The target is a PilZ domain-containing protein from Methylobacteriaceae, and the binder is a 75-residue helical minibinder.

Target sequence: MADWREAVSRGDRPARTPSPKRFRVMQQGRIVLGPEHLLPCIVRDLSPRGASLRLPRPTALPERFDLVIAGHELRTVAVQLRWQRADFAGVTFLPRD

Starting binder sequence: SEEEALAAGLYSFGELVRLMWEIIDEMREERRRGRRRRRRRRRLRRRMRRILRQFRENEPNAYRFFKRILERFEQ

A model of the two together, with the target as the first chain:
Amino acid sequence: MADWREAVSRGDRPARTPSPKRFRVMQQGRIVLGPEHLLPCIVRDLSPRGASLRLPRPTALPERFDLVIAGHELRTVAVQLRWQRADFAGVTFLPRD
Amino acid sequence: SEEEALAAGLYSFGELVRLMWEIIDEMREERRRGRRRRRRRRRLRRRMRRILRQFRENEPNAYRFFKRILERFEQ
């Protein structure tokens, strides 16, 4: 857990994938799996269409869920799971209601 | 103390949210341990209420979200 945070904060030479549509944000997140089941995650990057997430460990996610993102304000957005691999997941934002 | 720092407005929004998540996670753990931990659960709910007051005027999305969670813990 601490290792991935430290690696991100170092600002290493850009071996990064060019992705001008996405912003690397590293914001606190919570995946809502039930009224009392909020799985912590890191929102690694955001775009208008979706986000990529890192989980503390590989965890099976439902096809749709609410994602709580703590950026400038607290946002709750409905998302669709698009892919999941190990402790990473990609989601797209669903329309409100 | 945490109570004094809250009253003085010394926490940022991100810090308040982090504190709330920590309390929520601890409350989940306490529910699994059962009834013998009622005093601790009551203290955690009190802490949640203090932090929740910090969101009330300027952070309506956070207020509504965390208020809902607190209400479930009070049931």

Everything below, the structures as well as the gains and losses in binding, came out of a computational model; none of it was measured at the bench.

The first variant changed Phe65 to Lys. Phe65 is in helix 4 of the binder, and in the starting design, the first template, its ring packed against the target's Val68 and Leu74. With Phe65 to Lys, the affinity of the binder for the target was predicted to fall, so Phe65 stayed. The model no longer gave a placement of the binder that could be trusted, so there are no new contacts to read. A likely reason is that a charged, flexible lysine is a poor substitute for an aromatic ring against two greasy target side chains.

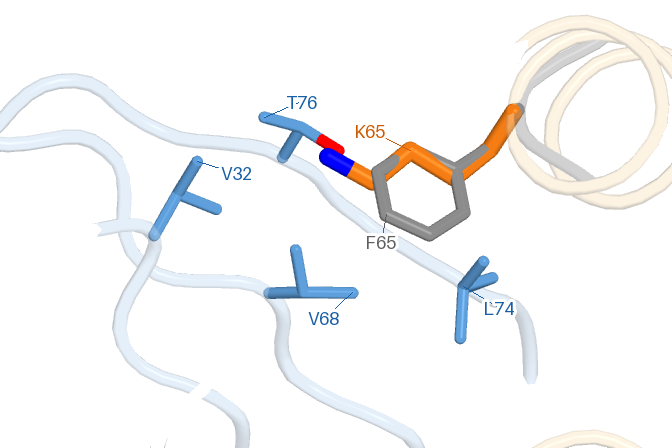
Phe65 to Lys, laid onto the earlier design's pose, with the old side chain in gray, the new one in orange and the target's Val32, Val68, Leu74 and Thr76 in blue. The close-ups each come from a single predicted structure, whose polar contacts are dashed; the discussion ignores those that don't recur across predictions.

Next came Arg18 to Glu, in helix 2 of the binder. Arg18 lay against the target's Gln28, and the mutation swapped a positive side chain for a shorter negative one. Compared with the template, it was predicted to reduce affinity for the target, and Arg18 was kept. Again the model offered no reliable pose. Gln28 is uncharged, so this contact alone doesn't explain why the sign of the charge should matter; the shorter side chain may simply have reached it less well.

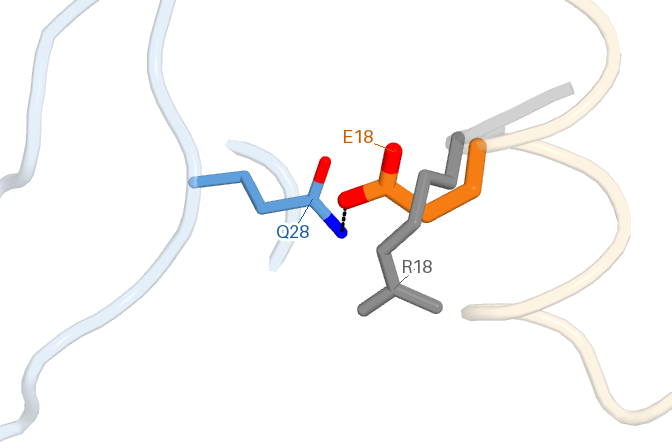
Arg18 to Glu, with the target's Gln28.

The third variant was Phe66 to Glu. Phe66 neighbors Phe65 in helix 4, and it packed on the target's Leu74. Should this mutation be adopted, the model expected the target to be held more weakly, so the template was left alone. The predicted position of the binder became uncertain. Placing a negative charge where a ring had met a leucine probably cost nonpolar contact and gave nothing back.

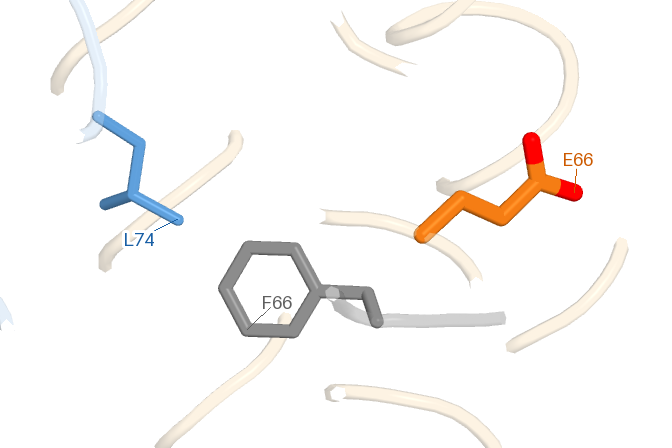
Phe66 to Glu, laid onto the earlier design's pose, with the target's Leu74.

Then Phe73 to Tyr, near the end of helix 4. Phe73 made only light contact with the target's Glu36, and the mutation added a hydroxyl group to the same ring. The Tyr73 variant of the binder was predicted to gain affinity, and it became the new template. The contacts don't show why: Tyr73 touched Glu36 as lightly as Phe73 had, and the binder's Arg28 no longer packed on Glu36. The polar hydroxyl may suit the surroundings of a charged residue better than a bare ring, but that is a guess.

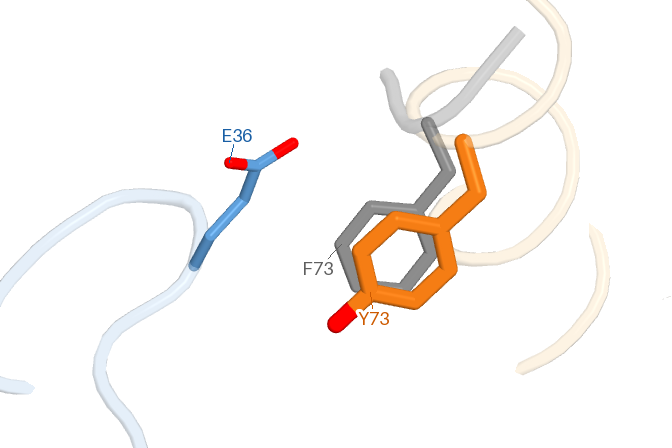
Phe73 to Tyr, with the target's Glu36.

With Tyr73 in place, Asn61 was changed to Met. Asn61 sits in helix 4 and had slight contact with the target's Glu73 and Leu74. With Asn61 to Met, the predicted affinity of the binder for the target fell by a large margin, and the mutation was dropped. No dependable pose came back. Methionine could in principle have suited Leu74, but it is nonpolar, and next to the charged Glu73 that may have been a handicap.

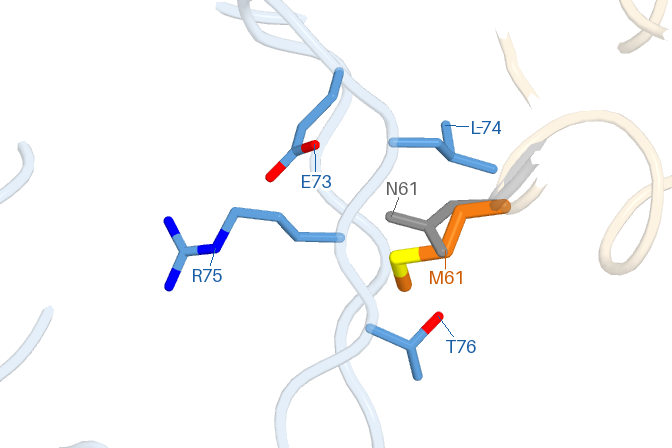
Asn61 to Met, laid onto the earlier design's pose, with the target's Glu73, Leu74, Arg75 and Thr76.

Trp21 to Phe followed. Trp21, in helix 2, packed on the target's Arg30, Leu38 and Val68, and the mutation put a smaller aromatic ring in its place. Compared with the template, it was predicted to enhance affinity for the target, and strongly, so Phe21 was carried forward. Phe21 packed on Gln28, Arg30 and Leu38 and gave up Val68, while the binder's Arg72 gained a salt bridge with the target's Glu36. The smaller ring may have let the binder settle into a better overall fit, with the new charge pair contributing.

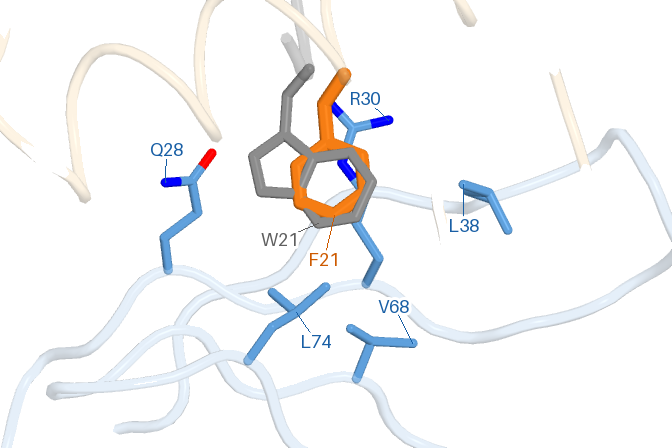
Trp21 to Phe, with the target's Gln28, Arg30, Leu38, Val68 and Leu74.

The same position was then tested with Phe21 to Thr, which removed the ring that lay on Gln28, Arg30 and Leu38. Should this mutation be adopted, the target was expected to be held much more weakly, and Phe21 stayed. The model lost confidence in where the binder sat. Threonine is small and partly polar, so it probably couldn't replace the broad nonpolar surface of the ring.

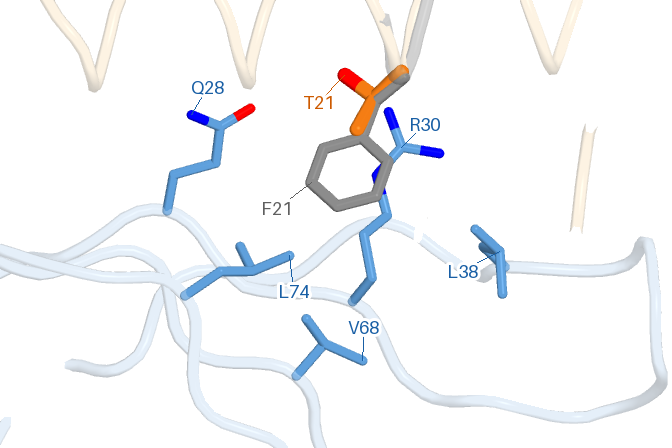
Phe21 to Thr, laid onto the earlier design's pose, with the target's Gln28, Arg30, Leu38, Val68 and Leu74.

Glu22 to Leu changed the neighboring residue in helix 2. Glu22 only grazed the target's Arg30. The Leu22 variant of the binder was predicted to lose a great deal of affinity, and the template didn't change. Leu22 grazed Arg30 just as Glu22 had. Elsewhere, the side chain of Arg28 picked up a hydrogen bond to the backbone of the target's Glu36, while Asn61 lost its hydrogen bond to Glu73. Losing a negative charge near Arg30 may have hurt, but these small shifts don't fully account for so large a drop.

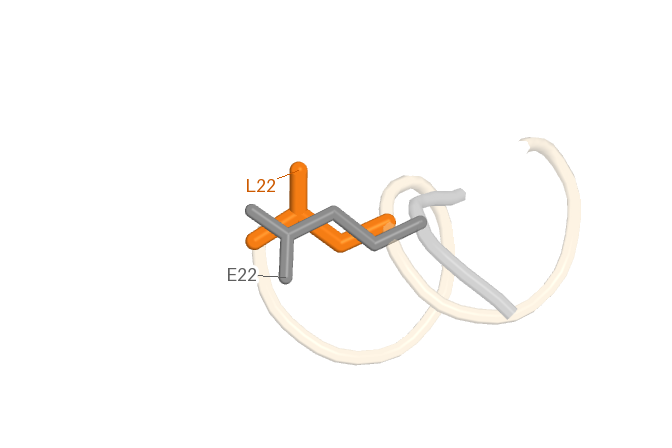
Glu22 to Leu, with no target residue close enough to be drawn.

Asp25 to Tyr came next. Asp25, also in helix 2, formed a salt bridge with the target's Arg30. With this mutation, the affinity of the binder for the target was predicted to fall sharply, so Asp25 was retained. No trustworthy pose emerged. Tyrosine is neutral at ordinary pH and can't form that salt bridge, which is the simplest explanation.

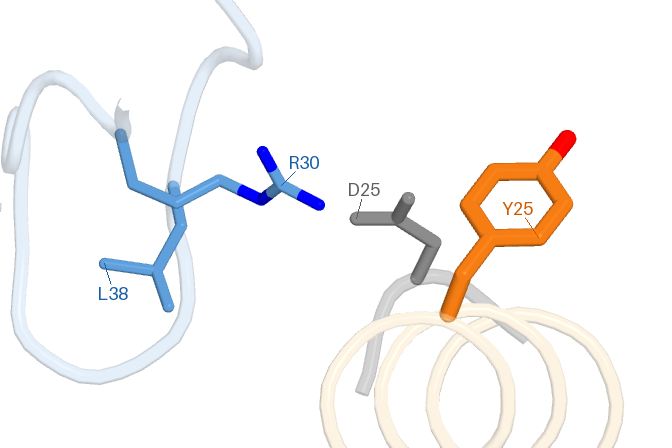
Asp25 to Tyr, with the target's Arg30 and Leu38.

Arg28 to Gln was tried after that. In this template Arg28, in helix 2, packed on the target's His37 and hydrogen-bonded to it. Compared with the template, the mutation was predicted to reduce affinity for the target severely, and it was not kept. The side chain of Gln28 made a hydrogen bond to the backbone of the target's Leu38 instead, but the binder's Val17 no longer packed on Leu74, nor Phe21 on Leu38. The shorter, uncharged glutamine seems to have gained one polar contact while nonpolar packing was lost elsewhere.

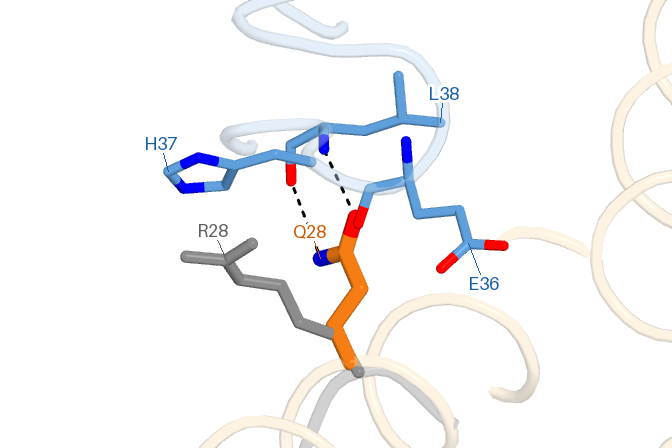
Arg28 to Gln, with the old binder laid onto the new pose and the target's Glu36, His37 and Leu38.

Asn61 was revisited with Asn61 to Phe. By now Asn61 hydrogen-bonded to the target's Glu73. Should the Phe61 mutation be adopted, the model expected the target to be held far more weakly, and the template kept its asparagine. The pose was again unreliable. Phenylalanine's side chain can't form an ordinary hydrogen bond with Glu73, and it is much bulkier than asparagine; either could be the cause.

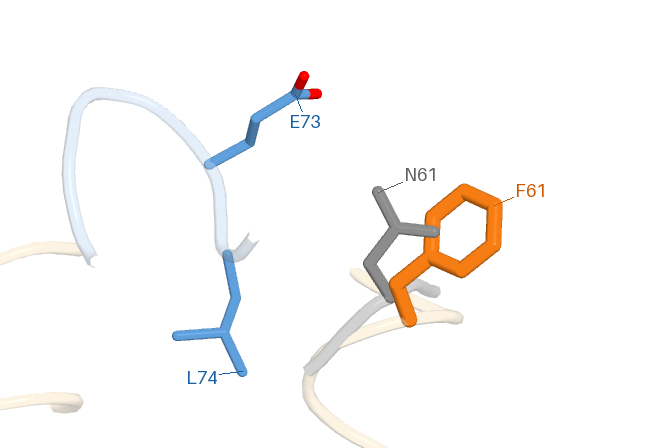
Asn61 to Phe, with the target's Glu73 and Leu74.

Phe21 to Glu then put a negative charge where the ring packed on Gln28, Arg30 and Leu38. The Glu21 variant of the binder was predicted to lose affinity heavily, and Phe21 remained. The model could not place the binder with any certainty. A glutamate might have been expected to attract the target's Arg30, but any such benefit evidently didn't make up for the missing nonpolar ring in the prediction.

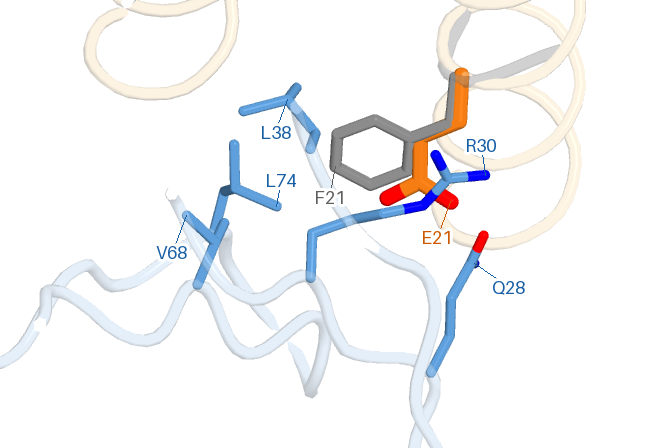
Phe21 to Glu, laid onto the earlier design's pose, with the target's Gln28, Arg30, Leu38, Val68 and Leu74.

Ile69 to Ala trimmed a side chain in helix 4 that had only marginal contact with the target's Pro35 and Leu38. With this mutation, the predicted affinity of the binder for the target fell steeply, and Ile69 was kept. No firm pose was found. Alanine is still nonpolar but much smaller, so lost bulk is the likely fault, though such light contact doesn't explain the size of the effect.

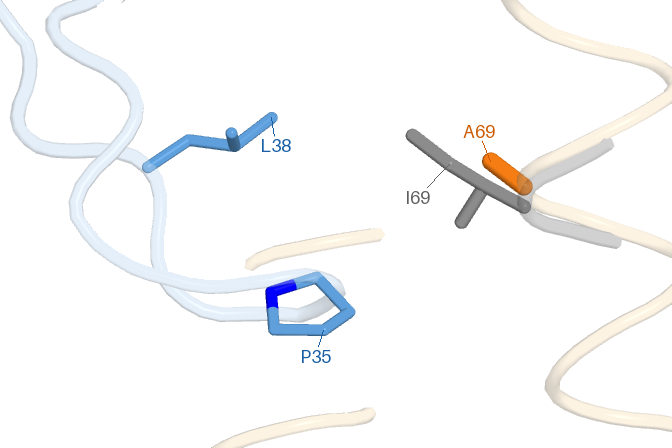
Ile69 to Ala, with the target's Pro35 and Leu38.

Phe65 came up again, this time as Phe65 to Leu. In the current template Phe65 packed on the target's Leu38, Val68 and Leu74. Compared with the template, the mutation was predicted to reduce affinity for the target by a wide margin, and it was discarded. The modelled pose could not be relied on. Since leucine is nonpolar too, greasiness alone seems not to be enough here; the size or flat shape of the ring probably matters.

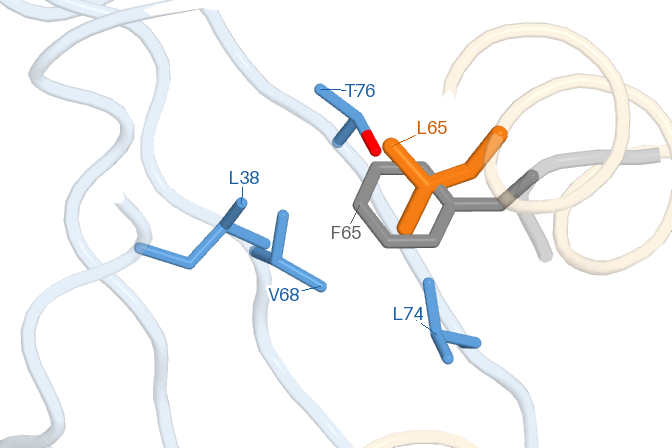
Phe65 to Leu, with the target's Leu38, Val68, Leu74 and Thr76.

Asn61 to Val was a third test of that position, where asparagine was hydrogen-bonded to the target's Glu73. Should it be adopted, the target was predicted to be held much more weakly, so Asn61 stayed. There was no dependable pose. Valine is close to asparagine in size but can't hydrogen-bond through its side chain, which points to polarity rather than bulk as the problem.

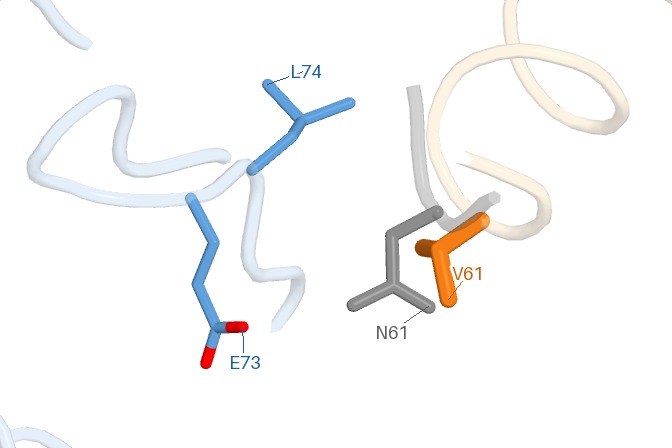
Asn61 to Val, with the target's Glu73 and Leu74.

Phe13 to Leu moved to the early part of helix 2, where Phe13 packed on the target's His72, Glu73 and Leu74. The Leu13 variant of the binder was predicted to lose a large amount of affinity, and the template was unchanged. The model gave no clear placement. As at position 65, a smaller nonpolar side chain without a ring was a poor stand-in, probably because it covered less of the target.

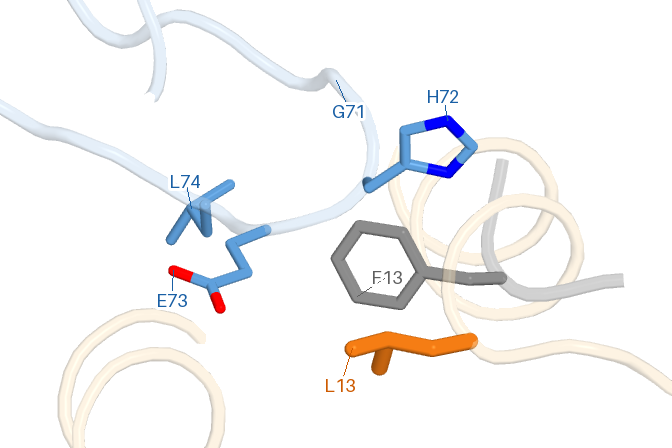
Phe13 to Leu, with the target's Gly71, His72, Glu73 and Leu74.

Arg28 to Thr was the second replacement for the arginine that packed on, and hydrogen-bonded to, the target's His37. With this mutation, the affinity of the binder for the target was predicted to fall, though less drastically than with glutamine, and Arg28 was kept. Thr28 only brushed the target's Glu36, and the binder's Tyr73 stopped packing on Glu36. Threonine is short and uncharged, so it probably couldn't reach what arginine had reached.

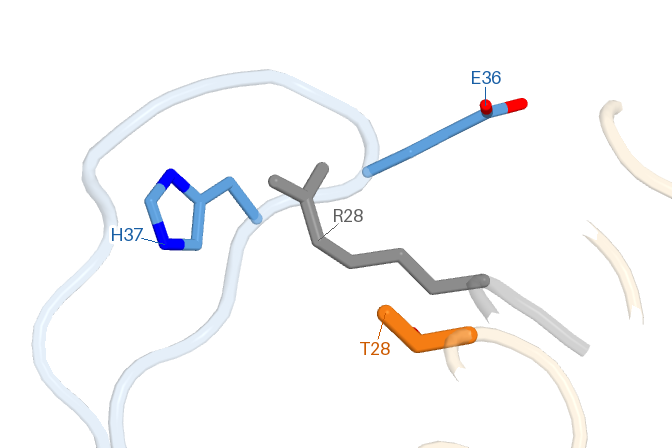
Arg28 to Thr, with the target's Glu36 and His37.

Gly14 to Pro put a rigid residue into helix 2, at a spot that had slight contact with the target's Gln28. Compared with the template, it was predicted to leave affinity for the target about the same, and it was not carried forward. Pro14 touched Gln28 as faintly as Gly14 had. With so little contact before or after, there was probably not much to win or lose.

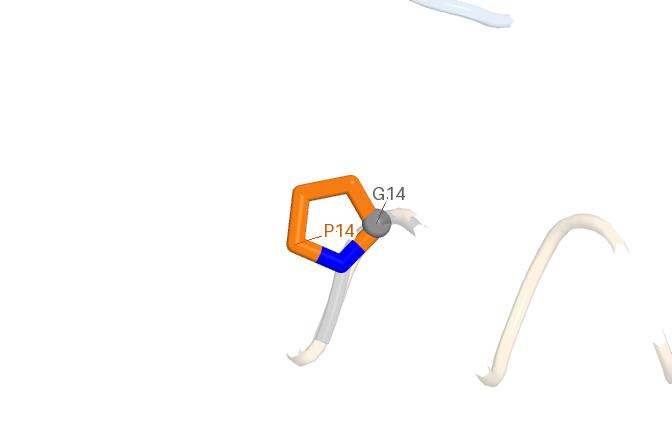
Gly14 to Pro, with no target residue close enough to be drawn.

Glu59 to Tyr changed a loop residue that lightly touched the target's His72 and Glu73. Should this mutation be adopted, the target was expected to be held more tightly, and Tyr59 was added to the template. Tyr59 packed on Glu73, Asn61 also packed there, and the backbones of Asn61 and Ala62 both formed hydrogen bonds to Glu73. Removing a negative charge beside the target's own glutamate probably eased a repulsion, and the larger ring offered more surface.

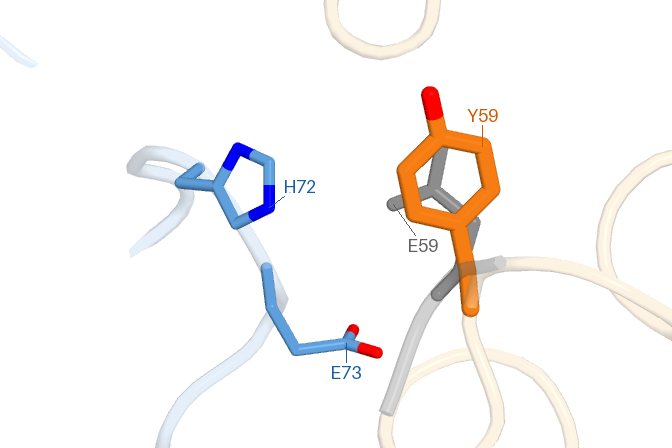
Glu59 to Tyr, with the target's His72 and Glu73.

That variant was the overall best, predicted to bind far better than the starting design. It carries three mutations: Trp21 to Phe, Glu59 to Tyr and Phe73 to Tyr.

Final binder sequence: SEEEALAAGLYSFGELVRLMFEIIDEMREERRRGRRRRRRRRRLRRRMRRILRQFRENYPNAYRFFKRILERYEQ

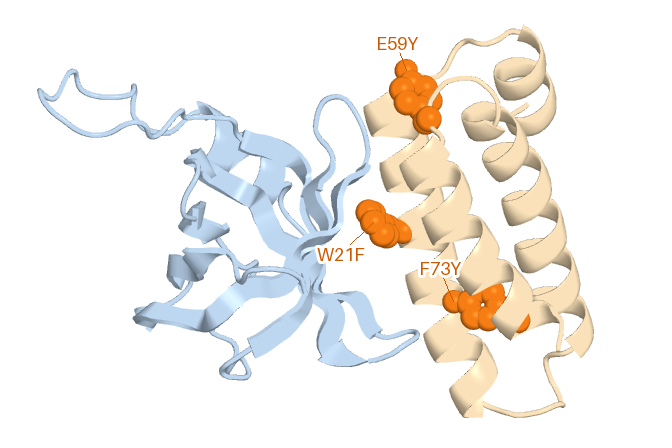
The whole final complex, with the target in pale blue, the binder in pale orange and the side chains that differ from the start shown as orange spheres.

What the predictions favor for this target is a nonpolar, largely aromatic core edged with well-placed polar and charged groups. Phenylalanine was favored at 13, 21 and 65: leucine did badly at 13 and 65, lysine at 65, and threonine and glutamate at 21, where even tryptophan ranked below phenylalanine. These rings cover the target's Leu38, Val68 and Leu74 and the residues around them. Phe66 should stay nonpolar, since glutamate did poorly there, and Ile69 should keep its bulk. Around that core, keep Asp25 for the target's Arg30, and keep Arg28, which neither glutamine nor threonine could replace. Arg31 and Arg72 both pair with the target's Glu36 in the final model, though neither was tested. Position 61 wants asparagine, as methionine, phenylalanine and valine all failed badly in the predictions. Tyrosine is favored at 59, beside the target's Glu73, and at 73, though the reason at 73 is unclear. Avoid putting charge into the nonpolar core, shrinking its rings, or removing the negative charges at 22 and 25 near the target's Arg30; the case for Glu22 is the less well explained of the two.